# Mutations at the interface between a minibinder and an acetyltransferase

The target is an acetyltransferase.

Target sequence: MNKYEIRKMTPSDVDLLQQISIETFTDTFGKDNSPEHLADYLTQAYALEKLTEELKDKETDFFLVSIDQEPAGYLKLNTGTSQSEEMADHFLEIERIYVRKKFKHQGIGTFLLDTAIEKAKEKQKTAIWLGVWEHNDVALAFYRKKGFIKYSEHVFYMGDDPQTDYLFIKQLF

Starting binder sequence: MKFLFRFILREFDKGRKREVLIFLEYLGEEYGLSEEFVKSAEEAINSPDKSKGRKALEEFFEEVEKKS

This is the structural model for those sequences.
Amino acid sequence: MNKYEIRKMTPSDVDLLQQISIETFTDTFGKDNSPEHLADYLTQAYALEKLTEELKDKETDFFLVSIDQEPAGYLKLNTGTSQSEEMADHFLEIERIYVRKKFKHQGIGTFLLDTAIEKAKEKQKTAIWLGVWEHNDVALAFYRKKGFIKYSEHVFYMGDDPQTDYLFIKQLF
Amino acid sequence: MKFLFRFILREFDKGRKREVLIFLEYLGEEYGLSEEFVKSAEEAINSPDKSKGRKALEEFFEEVEKKS
């Protein structure tokens, strides 16, 4: 009987947070790069001092989900001025929602999203939002099914090749 | 590569300049961009004018694409 355990991360978790952050990056971007060369830059980008500051930030919360005491994924939630876009004080951002590869397809993604929504309601936030790349069809379908809709977008260009990130939002109140 | 460029741009929009510079150094070294070009982009990233930094990132990513 596996049961999801969720807890708020504290500065004592900083080494675990660094490990998971680098793993997330490597799973996404590491296929075409030298592992040793990239690893040094990742250790600098996810420096323990930076992560400790984020763990202490009152407007940033990290939550860890575990199965049988093994870390399976995590959330990074932002409010107030810690939000990555200029959004209302009564909104909450999901900056990161990650399920480790070993634990995919076990409902953990839905559990983490439901946890984020619960935390937003506990904080009396009226909406929850996140960014999704326009070509991430799996994520777009998932969030639309959960009641998120497109709120806004950002475009950048590489030559004449436009790349769009959607800002998806779900009203809670 | 487009996932990585999007990630770096989002870090820039959030104001995480230190992390952006680290990734530009990585890309410049990995793809053989000139030191002068990388330095010019870094100066634009550190500018208080965000449109200047954003344009420099788009140009930087275009050069990486040419070399990849």

All structures and mutation effects are inferred from computational predictions, not measured.

## Helices 1 and 2 and their connecting loop

The first variant combines K14F and R16N. Binder K14 rests against target S84, while R16, in the following loop, forms salt bridges with target E54 and E95. Predicted binding is weaker, so the starting design stays. F14 still touches S84, but N16 has no stable partner. Losing the arginine's salt bridges is the likeliest cost, even though it also lay near the target's positive K76 and R96.

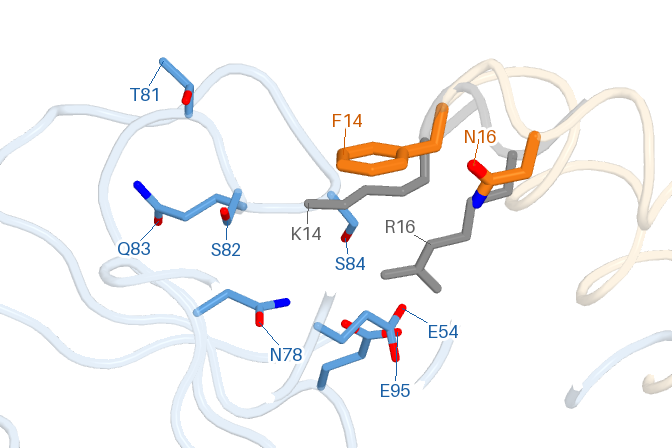
K14F and R16N near target E54, S84 and E95, with old side chains gray, new ones orange and target residues blue. Here and below, any dashes link polar atoms that lie close in one sampled model; the text follows the consensus of the predictions, so the two can differ.

L4K and Y26M alter a leucine lying against target F25 and F29 and a tyrosine that hydrogen-bonds to target N33 and touches H37, L38 and Y41. The modelled interaction gets weaker. K4 gains a salt bridge with target D32 but leaves F25, and M26 makes hydrophobic contacts without the hydrogen bond. Either the charge beside an aromatic patch or the missing hydroxyl could be responsible.

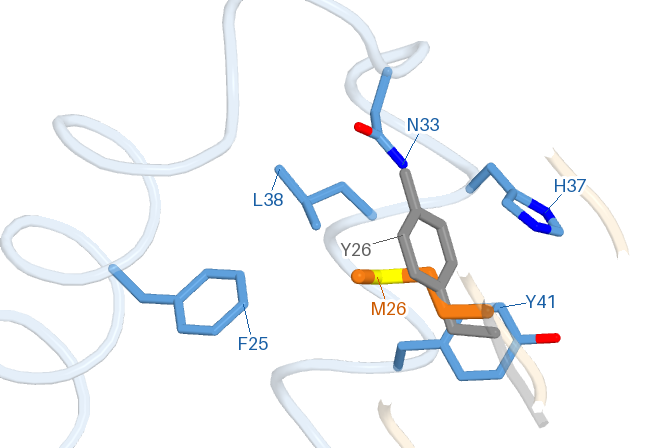
Y26M beside target F25, N33, H37, L38 and Y41.

In helix 1, F5L replaces a ring touching target F156 and M158, and E11D shortens an acid near the like-charged target E95. Predicted affinity decreases. L5 reaches only M158, and D11 makes no steady contact. Withdrawing a like charge should be harmless, so the lost aromatic contact with F156 is the more plausible cause.

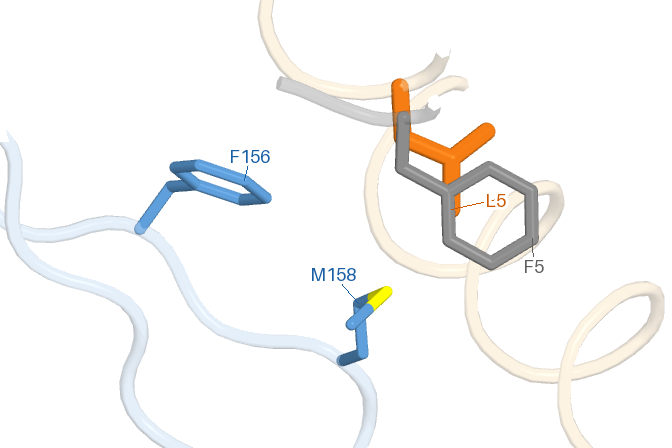
F5L with target F156 and M158.

The next variant pairs E11N, again near target E95, with Y26L, at the tyrosine bonded to target N33. Predicted binding is far weaker than for the starting design. The binder can no longer be placed reliably, so no contacts are available to explain the result.

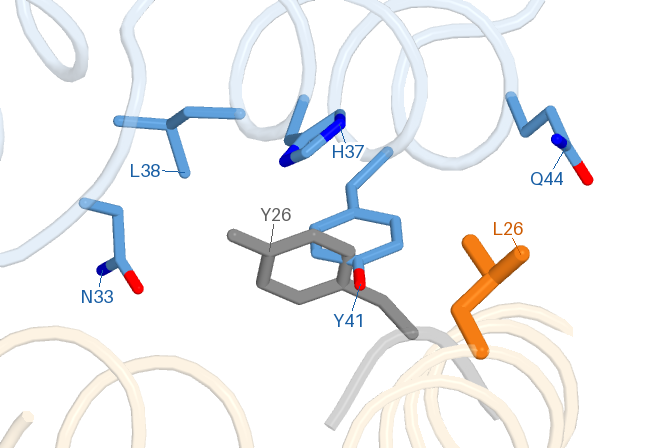
Y26L and target N33, H37, L38 and Y41.

L4Y and F7R change two binder residues that both sit against target F25 and F29. The pair is predicted to weaken binding greatly, and no dependable bound arrangement emerges. Added polarity and charge may suit this hydrophobic patch poorly, though that inference rests on chemistry alone.

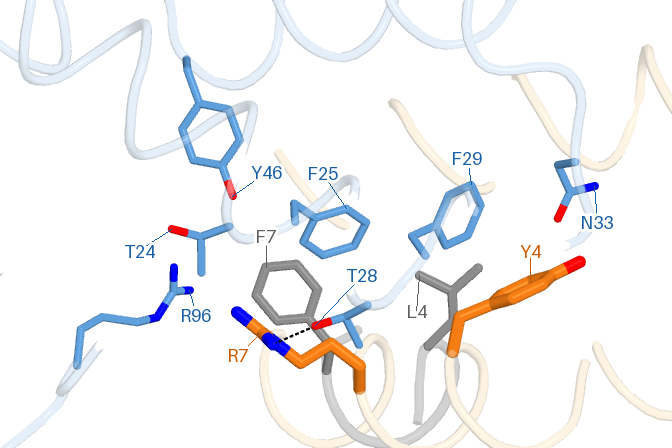
L4Y and F7R near target F25, T28, F29 and R96.

L4F puts a plain aromatic ring at the same patch, while Y31V replaces a tyrosine that only grazes target N33. Predicted affinity is essentially unchanged, and the starting design remains the best design so far. F4 keeps both of the leucine's partners, and V31 has no steady contact. Position 4 appears to tolerate a larger nonpolar side chain.

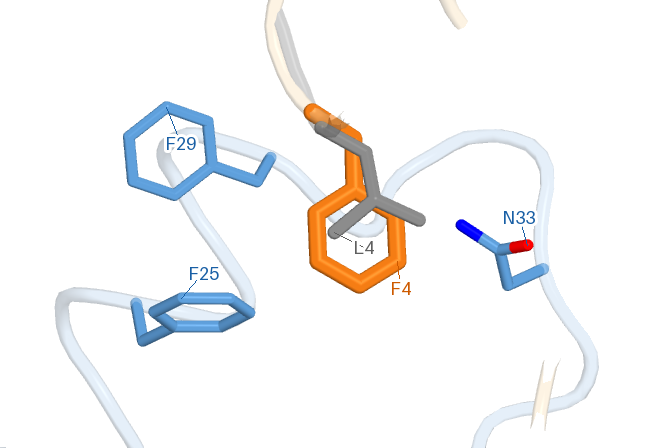
L4F beside target F25, F29 and N33.

## The two ends of helix 1

F3E replaces a ring lying against target F29 and W133, and E65V changes a helix 4 residue touching target M158. The modelled interaction gets stronger, and both mutations are carried forward. E3 retains both aromatic neighbors, while V65 only brushes M158. No new contact explains the gain, and neither mutation can be credited alone.

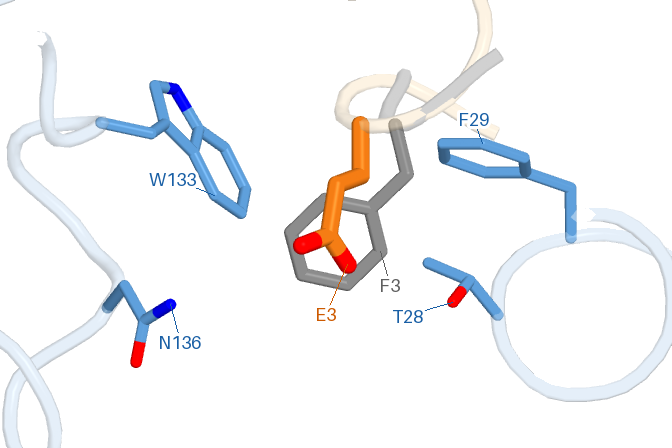
F3E with target T28, F29, W133 and N136.

On this background, D13R and K14F alter the other end of the helix. Binder D13 has no steady partner, while K14 touches target S84 and now forms a salt bridge with E95. Predicted affinity increases, making this the best design so far. R13 forms salt bridges with target E85 and D165 and touches H154, while F14 lies across target Q83, S84, E93 and E95. Binder R10 trades its salt bridge with D165 for a hydrogen bond to the E95 backbone. Better charge matching and broader packing probably both contribute. The result also points to R16N as the liability in the first variant.

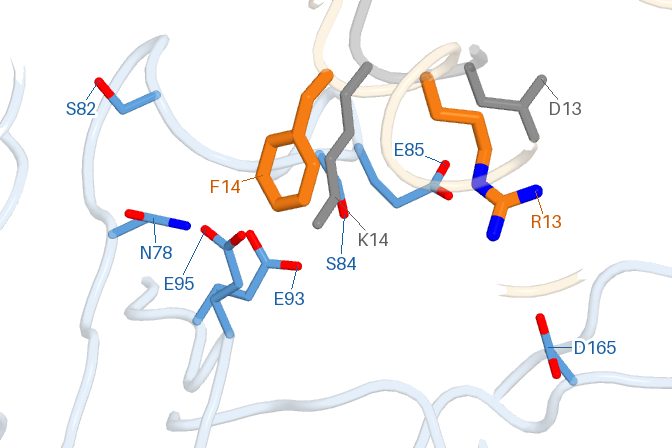
D13R and K14F among target S84, E85, E93, E95 and D165.

K2G removes a side chain that touches target W133, M158 and Q163 and pairs with D161. It comes with E25A, at the fringe of target Y41. Predicted binding stays about the same, and neither mutation is kept. G2 and A25 make only glancing contacts. The lysine seems dispensable despite its salt bridge, perhaps because interactions at a chain end are loosely held.

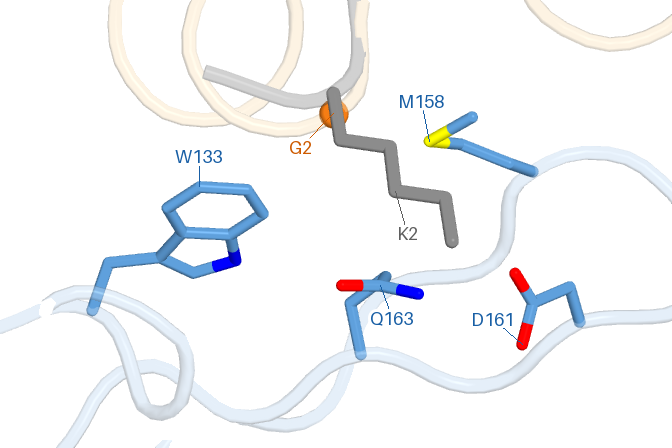
K2G near target W133, M158, D161 and Q163.

## Helix 2 and contacts in helices 1 and 4

F23A trims a helix 2 ring that contacts target F25, L42 and A45, and E58L replaces an acid skimming target V155, F156 and Y157. The modelled interaction gets much weaker. A23 touches only target Y41, L58 meets F156, and binder R16 loses its salt bridge with target E54. The gap left by the ring probably outweighs any packing gained at position 58.

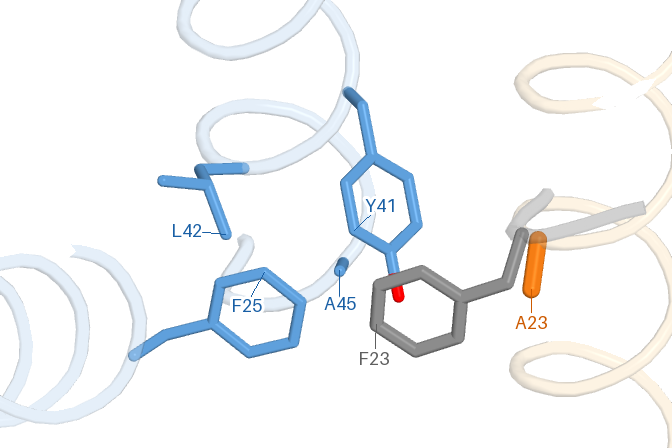
F23A with target F25, Y41, L42 and A45.

E3D shortens the acid beside target F29 and W133, while E19S replaces a glutamate that touches target A45 and pairs with K50. Together they are predicted to weaken binding. D3 no longer reaches W133, and S19 holds neither former partner. Shorter reach, the missing salt bridge or both could account for this.

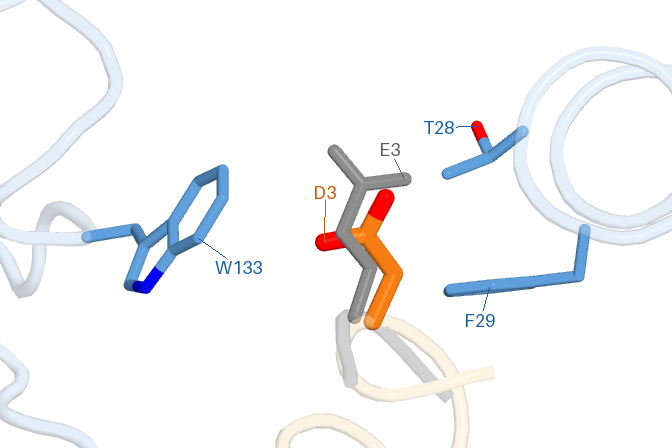
E3D beside target T28, F29 and W133.

R6Q changes an arginine that lies against target W133 and F156, pairs with D165 and hydrogen-bonds to the G131 backbone. E25P accompanies it, at the marginal contact with target Y41. Predicted affinity decreases sharply. Q6 keeps the packing but loses both polar interactions, and binder R10 loses its backbone hydrogen bond. Since position 25 tolerated alanine, the likely causes are the missing arginine, distortion of helix 2 by proline, or both.

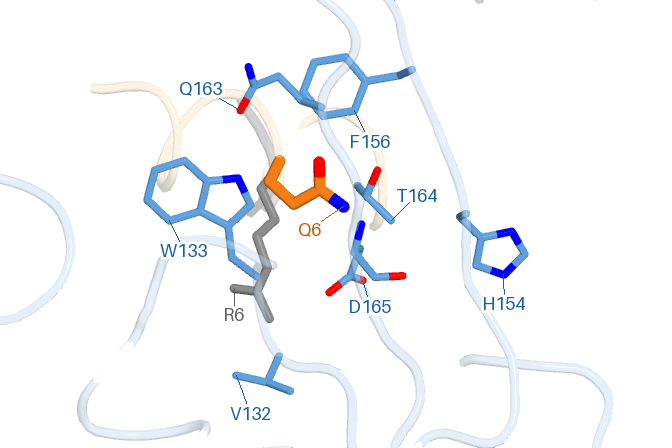
R6Q among target W133, H154, F156 and D165.

## The target surface around S84 and E95

E11Q neutralizes the acid near target E95, and F14M replaces the ring spanning target Q83, S84, E93 and E95. Predicted binding is weaker than for the best design so far. Q11 has no stable contact, and M14 keeps only S84 and E95. Reduced coverage may be the cause, despite a new salt bridge from binder R10 to target E93, but E11Q could also contribute.

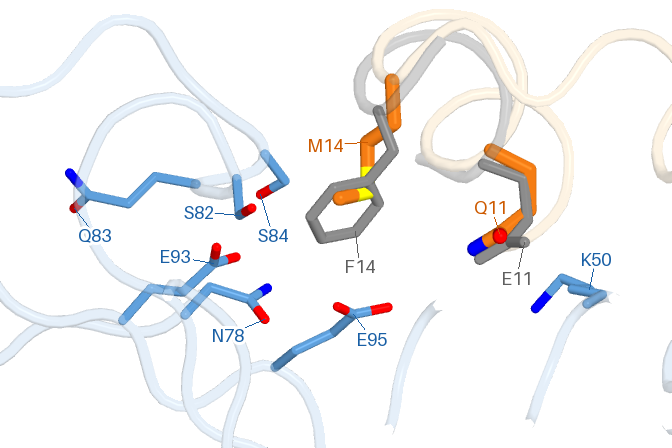
E11Q and F14M near target Q83, S84, E93 and E95.

F14L places a branched side chain on the same surface, alongside E58F at the light contact with target V155, F156 and Y157. The modelled interaction gets weaker. F58 rests on F156, but L14 touches only S84, and binder R13 loses its salt bridge with target D165. Leucine seems a poor substitute for the flat ring, although its effect is not isolated.

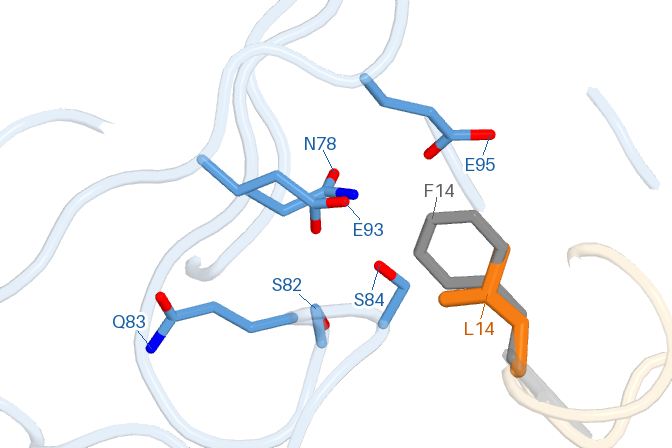
F14L with target Q83, S84, E93 and E95.

F14K restores the original lysine there, and F23L changes the ring against target F25, L42 and A45. Predicted affinity decreases greatly. K14 regains its salt bridge with target E95 but misses Q83 and E93, and L23 retains only F25. As in the F23A variant, binder R16 separates from target E54, suggesting that F23 helps seat the neighboring loop.

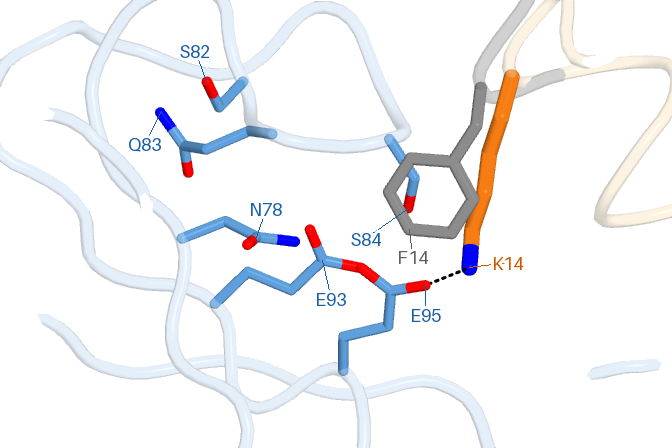
F14K beside target Q83, S84, E93 and E95.

## The interface as a whole

The best design overall carries F3E, D13R, K14F and E65V. Its predicted binding is far stronger than that of the starting design, and its interface is modelled with confidence.

Final binder sequence: MKELFRFILREFRFGRKREVLIFLEYLGEEYGLSEEFVKSAEEAINSPDKSKGRKALEEFFEEVVKKS

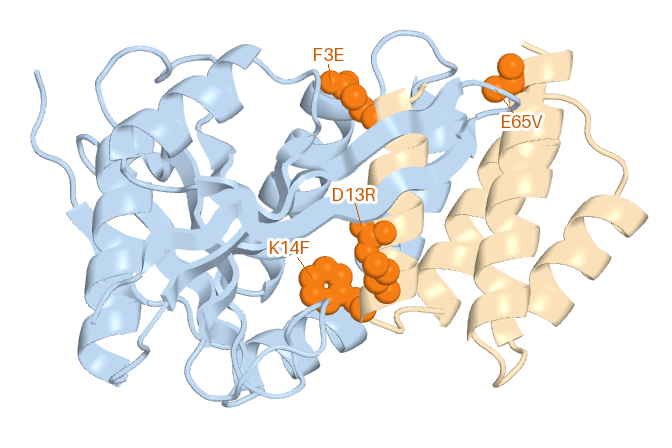
The final complex, with the target pale blue, the binder pale orange and the side chains that differ from the start as orange spheres.

Because every variant changes two residues, the preferences at single positions remain inferences. The predictions favor a nonpolar face against target F25, F29 and L42, with leucine or phenylalanine at binder position 4 and phenylalanine at 7 and 23. They also favor rings elsewhere on the binder: F5 against target F156 and M158, F14 across the target surface around S84 and E95, and Y26 hydrogen-bonded to target N33.

Around this packing, the predictions favor long side chains of complementary charge: binder R6, R13 and R16 facing target D165, E85, E54 and E95, and binder E19 facing target K50. Binder E3 and V65 are favored as a pair, while positions 2 and 31 appear permissive. The changes to avoid, on these predictions, are shrinking the favored rings, putting polar or charged groups at positions 4 and 7, removing the charges at 6, 16 or 19, and introducing proline into helix 2.